# Exploring a nanobody interface through side-chain replacements

The target is a bacterial nucleotidyltransferase domain-containing protein.

Target sequence: MALEAPIDIDPRDWADVLRILREQMPGLEVWAFGSHARRAAKPYSDLDLALRTRQPLTLAQLASITDAFETSDLSIRVDVVDWAATSEAFRRIIERDRVVVQAAA

Starting nanobody, numbered sequentially along the chain: QVQLVESGGGLVQAGGSLRLSCAASGRLGSNPRFGWFRQAPGKEREFVAVVNWETGSTDYAHSVKGRFTISRDNAKNTVYLQMNSLKPEDTAVYYCAVSFITDTGGVRLYWGQGTQVTVSS

All structures and changes in binding described here are computed predictions, and none has been checked by experiment.

## 1. What happens when the binder's Phe34 changes to Arg?

The design scores about level with the starting nanobody, which remains the working design. Phe34, in CDR1, only grazes the target's Leu59, and arginine finds no lasting partner, so there seems little to lose or gain.

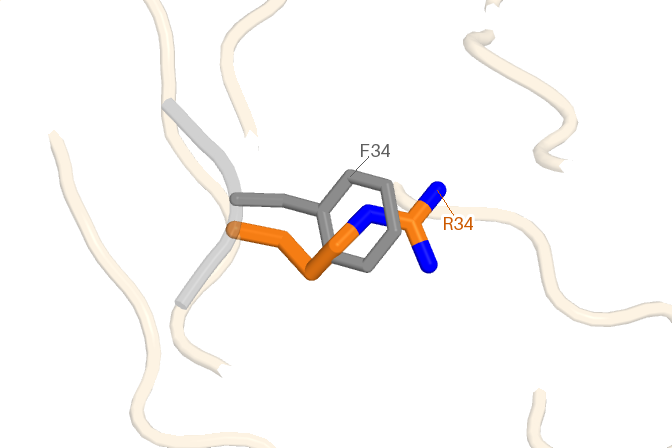
Phe34 to Arg, with the old side chain in gray and the new in orange; target residues, blue in the close-ups, are too distant to appear here. In every panel, a dashed line is a polar contact in that particular model; a bond that most other predictions lack is treated as absent in the text.

## 2. How does Ile101 to Gly in CDR3 fare?

The predicted effect is negative, and isoleucine stays. Ile101 rests against the target's Ala85, whereas glycine makes no stable contact. Losing that small hydrophobic patch is a likely cause, and glycine may also loosen the loop.

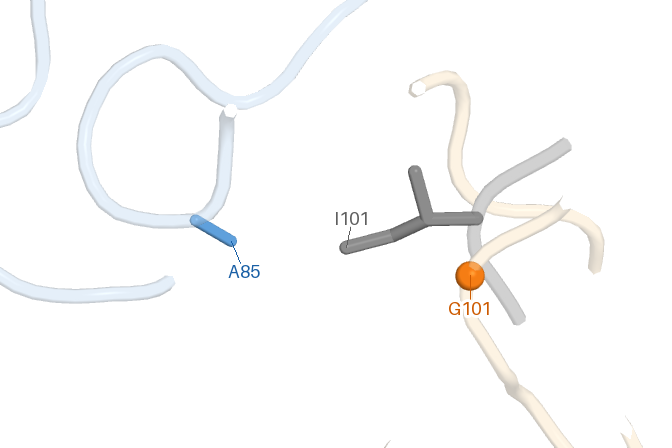
Ile101 to Gly beside the target's Ala85.

## 3. What does Arg108 to Lys do in CDR3?

The prediction is essentially unchanged, so the working design keeps arginine. Both side chains form a salt bridge with the target's Asp79, which suggests that either positive group will serve. Lysine avoids arginine's close approach to the target's like-charged Arg77, with no evident benefit.

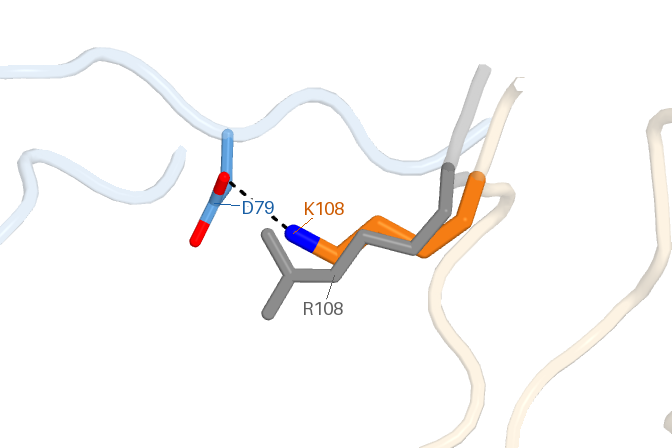
Arg108 to Lys with the target's Asp79.

## 4. What comes of Gly35 to Tyr, Thr104 to Phe and Leu109 to Trp?

This design scores far below the working design and is dropped. Originally, Gly35 and Thr104 just brush the target's Leu59 and Phe90, respectively, while Leu109 lies against Leu62 and Ala63 on a target helix. With all three enlarged, the binder cannot be placed reliably. Crowding is plausible, but no single replacement can be blamed.

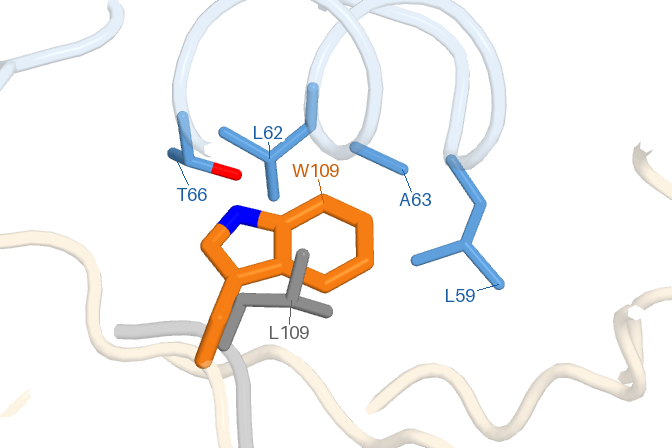
Leu109 to Trp, overlaid on the earlier pose, with the target's Leu59, Leu62, Ala63 and Thr66.

## 5. What is the effect of Arg33 to Ala in CDR1?

The predicted effect is strongly negative. Arg33 hydrogen-bonds to the backbone of the target's Leu57, while alanine merely skims nearby Leu59. The binder's Leu109 gains contact with the target's Thr66, but that apparently cannot make up for the missing bond. Arginine stays.

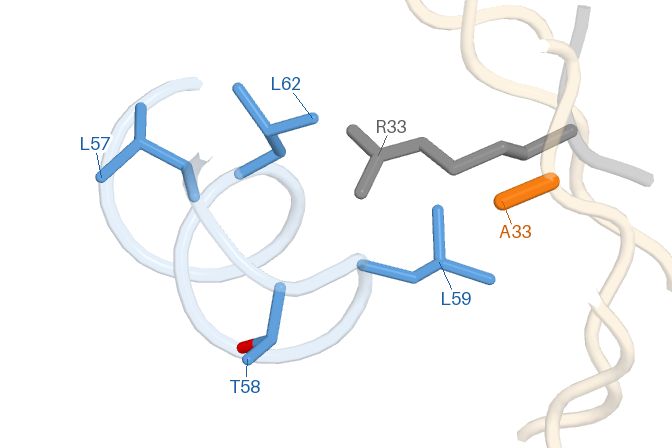
Arg33 to Ala near the target's Leu57, Thr58, Leu59 and Leu62.

## 6. How do Ser99 to Thr, Gly105 to Asp and Arg108 to Ala combine?

Together they score below the working design and are set aside. Thr99 sits more snugly than serine against the target's Leu59 and Leu62. Asp105, replacing a glycine that made only faint contact, hydrogen-bonds to the target's Ser87 and meets Phe90. Ala108, however, gives up the salt bridge to the target's Asp79, a loss that may outweigh the added contacts.

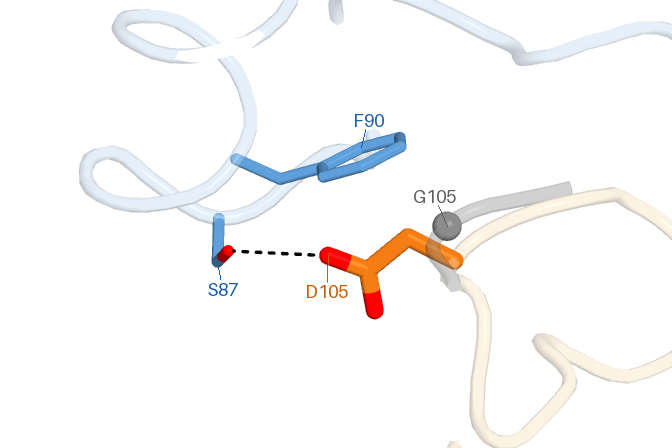
Gly105 to Asp with the target's Ser87 and Phe90.

## 7. What about Ile101 to Leu with Thr104 to Trp?

The predicted effect is positive, and both replacements enter the working design. Leu101 preserves the contact with the target's Ala85, and Trp104 lies against the target's Phe90, which threonine hardly reached. The meeting of aromatic rings is the likelier source of the gain, although neither replacement is tested alone.

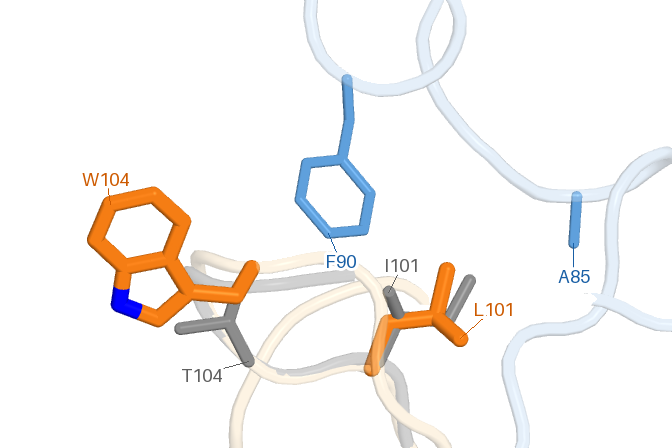
Thr104 to Trp and Ile101 to Leu with the target's Ala85 and Phe90.

## 8. Where does Gly105 to Arg in CDR3 lead?

It scores below the working design, so glycine stays. Glycine touches the target only lightly, whereas arginine forms salt bridges with its Asp48 and Asp79. Meanwhile, the binder's Arg108 loses its own bridge to Asp79, and Trp104 loses its packing against the target's Phe90. The newcomer seems to make its contacts at its neighbors' expense.

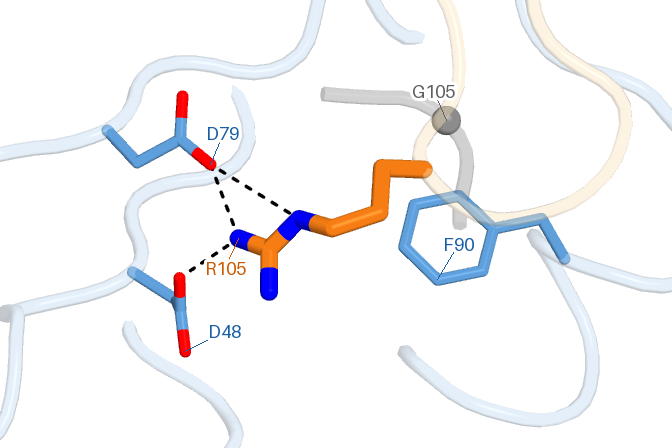
Gly105 to Arg with the target's Asp48, Asp79 and Phe90.

## 9. How does the binder respond to Arg108 to Tyr?

The predicted effect is sharply negative, and the replacement is discarded. Tyrosine still lies against the target's Asp79 but cannot form a salt bridge. Since lysine was tolerated here, positive charge is probably what this position needs.

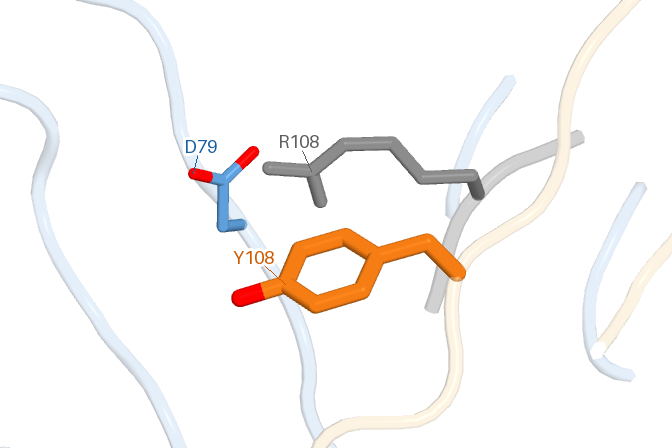
Arg108 to Tyr beside the target's Asp79.

## 10. What follows from Phe34 to Pro, Gly106 to Asp and Val107 to Ile?

The trio scores far below the working design and is not kept. Phe34 and Gly106 had only glancing contacts, but Val107 nestled against the target's Leu62 and Val80, bonding backbone to backbone with the latter. No dependable pose emerges afterward. Proline might distort CDR1, or Asp106 might be repelled by the target's Asp48 and Asp79.

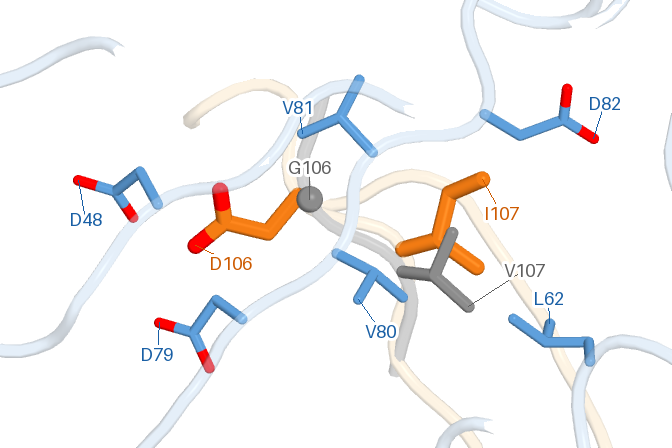
Val107 to Ile and Gly106 to Asp among the target's Asp48, Leu62 and Asp79 through Asp82.

## 11. What do Arg33 to Val and Trp104 to Val do together?

Their predicted effect is strongly negative, and neither is retained. The new complex is too uncertain to read contacts from. Valine's side chain cannot supply arginine's hydrogen bond to the target's Leu57 and offers its Phe90 less surface than tryptophan, so both replacements may contribute.

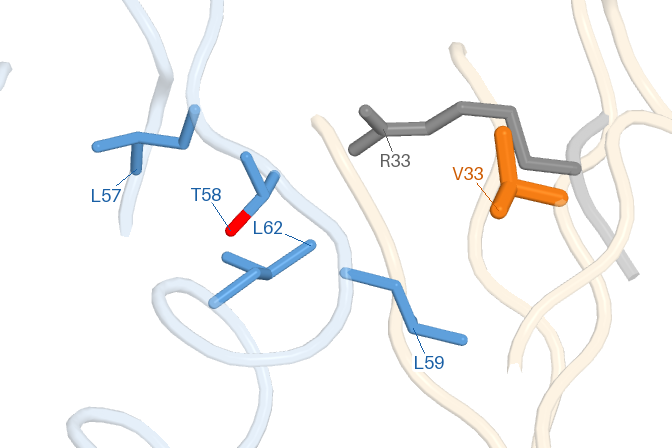
Arg33 to Val near the target's Leu57, Thr58, Leu59 and Leu62.

## 12. How do Val50 to Leu, Leu101 to Trp and Trp104 to Val fare?

The design scores far below the working design, which stands. The old residues met the target's Leu59, Ala85 and Phe90, respectively, with Val50 contributing from CDR2. The new ones yield no trustworthy arrangement, so contacts cannot explain the result.

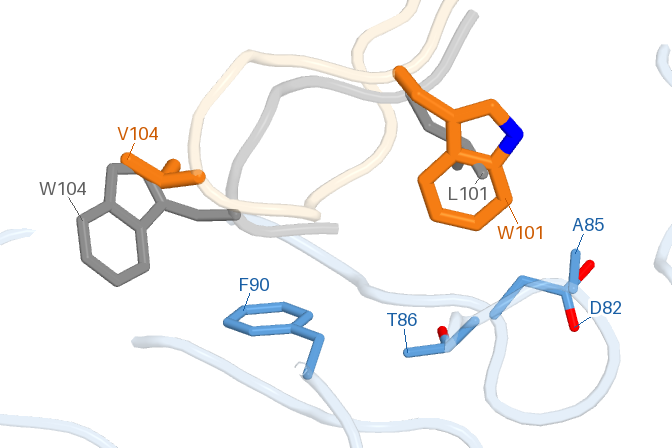
Leu101 to Trp and Trp104 to Val with the target's Asp82, Ala85, Thr86 and Phe90.

## 13. What happens with Arg33 to Tyr and Leu101 to Tyr?

A large negative effect is predicted, and the pair is dropped. Tyr101 keeps the contact with the target's Ala85 and adds packing and a hydrogen bond to Asp82, whose backbone also bonds to the binder's Gly105. Tyr33, though, loses the bond to the target's Leu57 and only grazes Leu59. As with alanine at this position, that loss probably dominates.

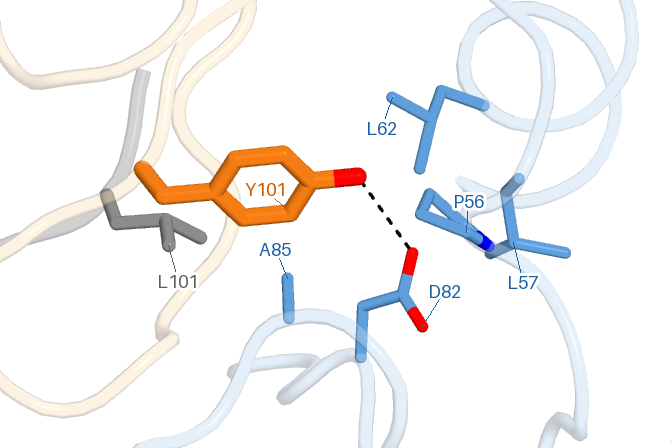
Leu101 to Tyr with the target's Pro56, Leu57, Leu62, Asp82 and Ala85.

## 14. And Arg33 to Tyr with Val107 to Asp?

This pair scores far below the working design and is left behind. No reliable pose is found. Besides removing the arginine that bonds to the target's Leu57, the design puts a charge where valine met the target's hydrophobic Leu62 and Val80. Either could be costly.

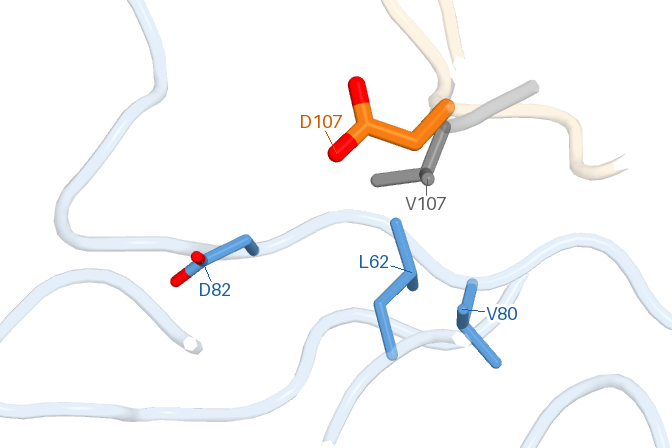
Val107 to Asp with the target's Leu62, Val80 and Asp82.

## 15. What does Gly106 to Phe do in CDR3?

It scores above the working design and is carried forward. Glycine scarcely reached the target's Val80 and Val81. The new ring settles against the target's Phe33, Val81 and Phe90, along with Asp48 and Asp79, and appears to fill a partly hydrophobic hollow. Elsewhere, the binder's Leu109 gains contact with the target's Thr66.

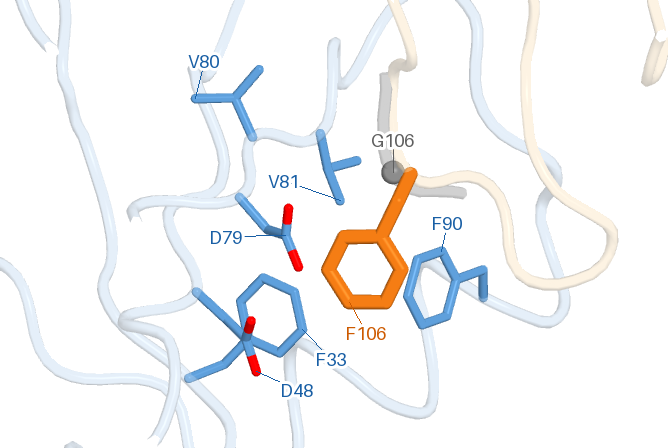
Gly106 to Phe among the target's Phe33, Asp48, Asp79, Val80, Val81 and Phe90.

## 16. What is the effect of Gly35 to Arg with Phe106 to Arg?

The predicted effect is heavily negative, so the working design is unchanged. The binder has no convincing placement, leaving the cause uncertain. Arg106 may be a poor substitute for a ring between the target's Phe33 and Phe90, despite the aspartates nearby, and Arg35 may be too bulky near the target's Leu59.

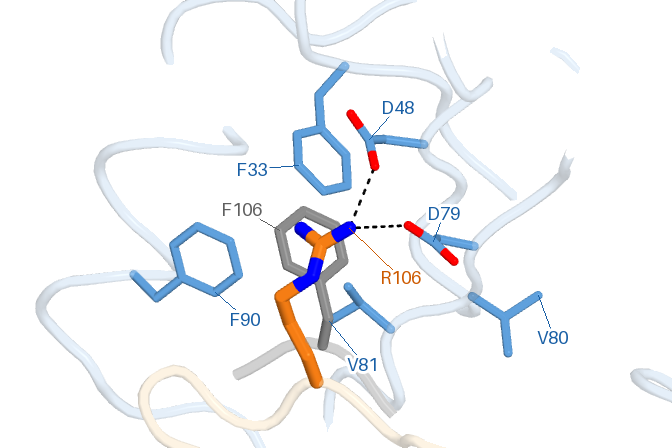
Phe106 to Arg among the target's Phe33, Asp48, Asp79, Val80, Val81 and Phe90.

## 17. How do Trp104 to Ser, Phe106 to Ala and Val107 to Leu play out?

They score far below the working design and are rejected. Trp104 had been lying against the target's Phe90 and Ile93, while serine only brushes Phe90. Ala106 loses the ring's contacts. Leu107 meets the target's Leu62 and Asp82 but lacks the backbone bond to Val80. Any of these losses could contribute.

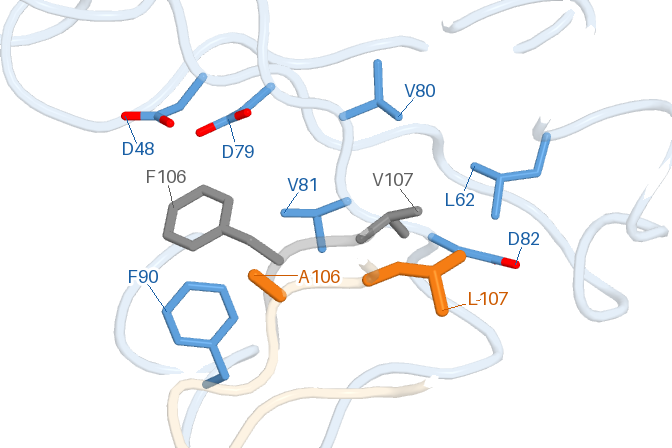
Phe106 to Ala and Val107 to Leu with the target's Asp48, Leu62, Asp79 through Asp82, and Phe90.

## 18. What comes of Leu101 to Ile, Val107 to Ala and Leu109 to Ile?

The predicted effect is positive, and all three join the working design. Ile101, like the leucine by this stage, only skims the target's Ala85, and Ile109 holds the same contacts with the target's Ala63 and Thr66. Ala107 gives up packing against the target's Val80 but keeps the backbone bond to it and still meets Leu62.

The binder's Gly105 also gains a hydrogen bond from its backbone to the target's Thr86. The loop may be seating more comfortably, though no single replacement can take the credit.

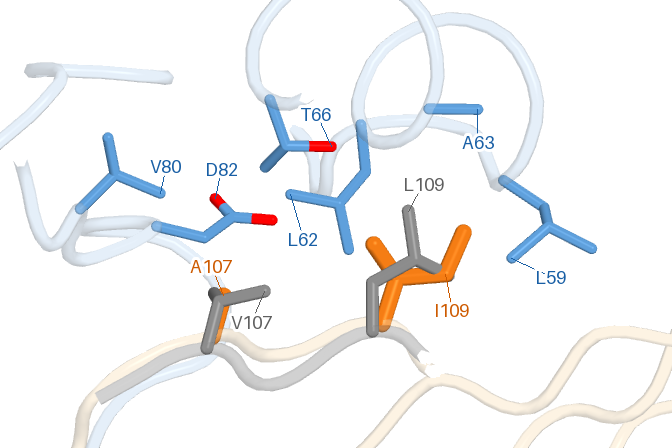
Val107 to Ala and Leu109 to Ile with the target's Leu59, Leu62, Ala63, Thr66, Val80 and Asp82.

## 19. How does Ile109 to Thr in CDR3 fare?

The design scores far below the working design, and isoleucine stays. Threonine retains contact with the target's Ala63 but not Thr66. A salt bridge from the binder's Arg45 to the target's Asp67 also disappears, as does Gly105's bond to the target's Thr86. A larger, nonpolar side chain here may steady the wider interface.

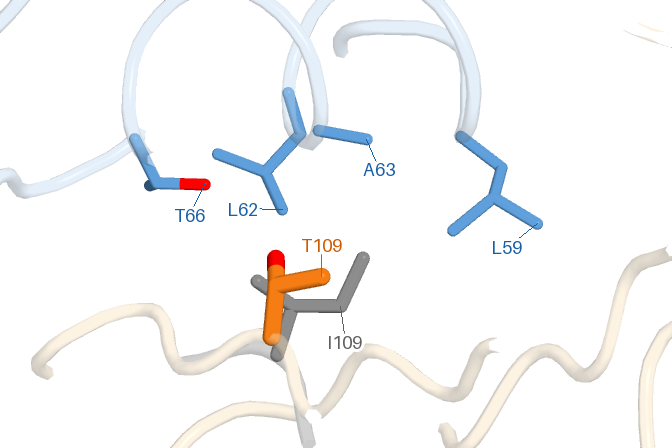
Ile109 to Thr with the target's Leu59, Leu62, Ala63 and Thr66.

## What this target wants from a binder

The best overall is design 18, which scores far above the starting nanobody and has a confidently predicted interface. Its net replacements all lie in CDR3: Thr104 to Trp, Gly106 to Phe, Val107 to Ala and Leu109 to Ile.

Final sequence: QVQLVESGGGLVQAGGSLRLSCAASGRLGSNPRFGWFRQAPGKEREFVAVVNWETGSTDYAHSVKGRFTISRDNAKNTVYLQMNSLKPEDTAVYYCAVSFITDWGFARIYWGQGTQVTVSS

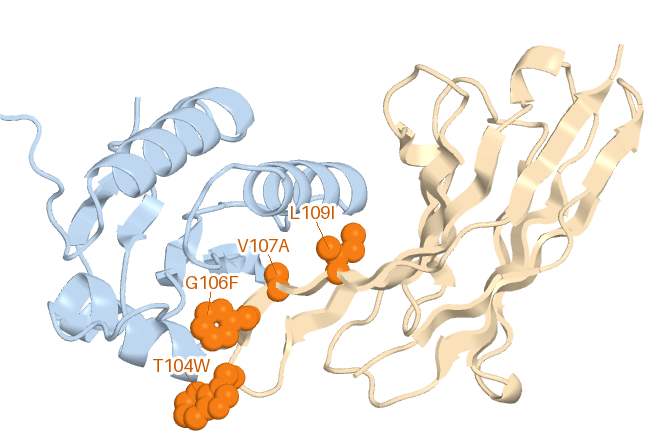
The final complex, with the target in pale blue, the binder in pale orange and side chains that differ from the start as orange spheres.

The predictions favor a CDR3 that runs along the target's strand at Asp79 and Val80. That means an aromatic ring at binder position 106, a small nonpolar residue at 107 that preserves the backbone bond, and a positive charge at 108. Nearby, they favor glycine at 105 and isoleucine or leucine at 101. Trp104 has less direct support, since it arrived in a pair and is not among the main final contacts.

Along the target's helix from Leu59 to Thr66, the modelled interface is largely hydrophobic, built from the binder's Ile109, Val50 and framework residues Phe37, Phe47 and Trp111. Binder arginines flank this patch, with Arg33 bonding to the target's Leu57 backbone and Arg45 pairing with its Asp67.

The predictions argue against replacing the binder's Arg33, removing the charge at 108, stripping the side chain from 101 or making 109 small and polar. They also disfavor new contacts that displace established ones.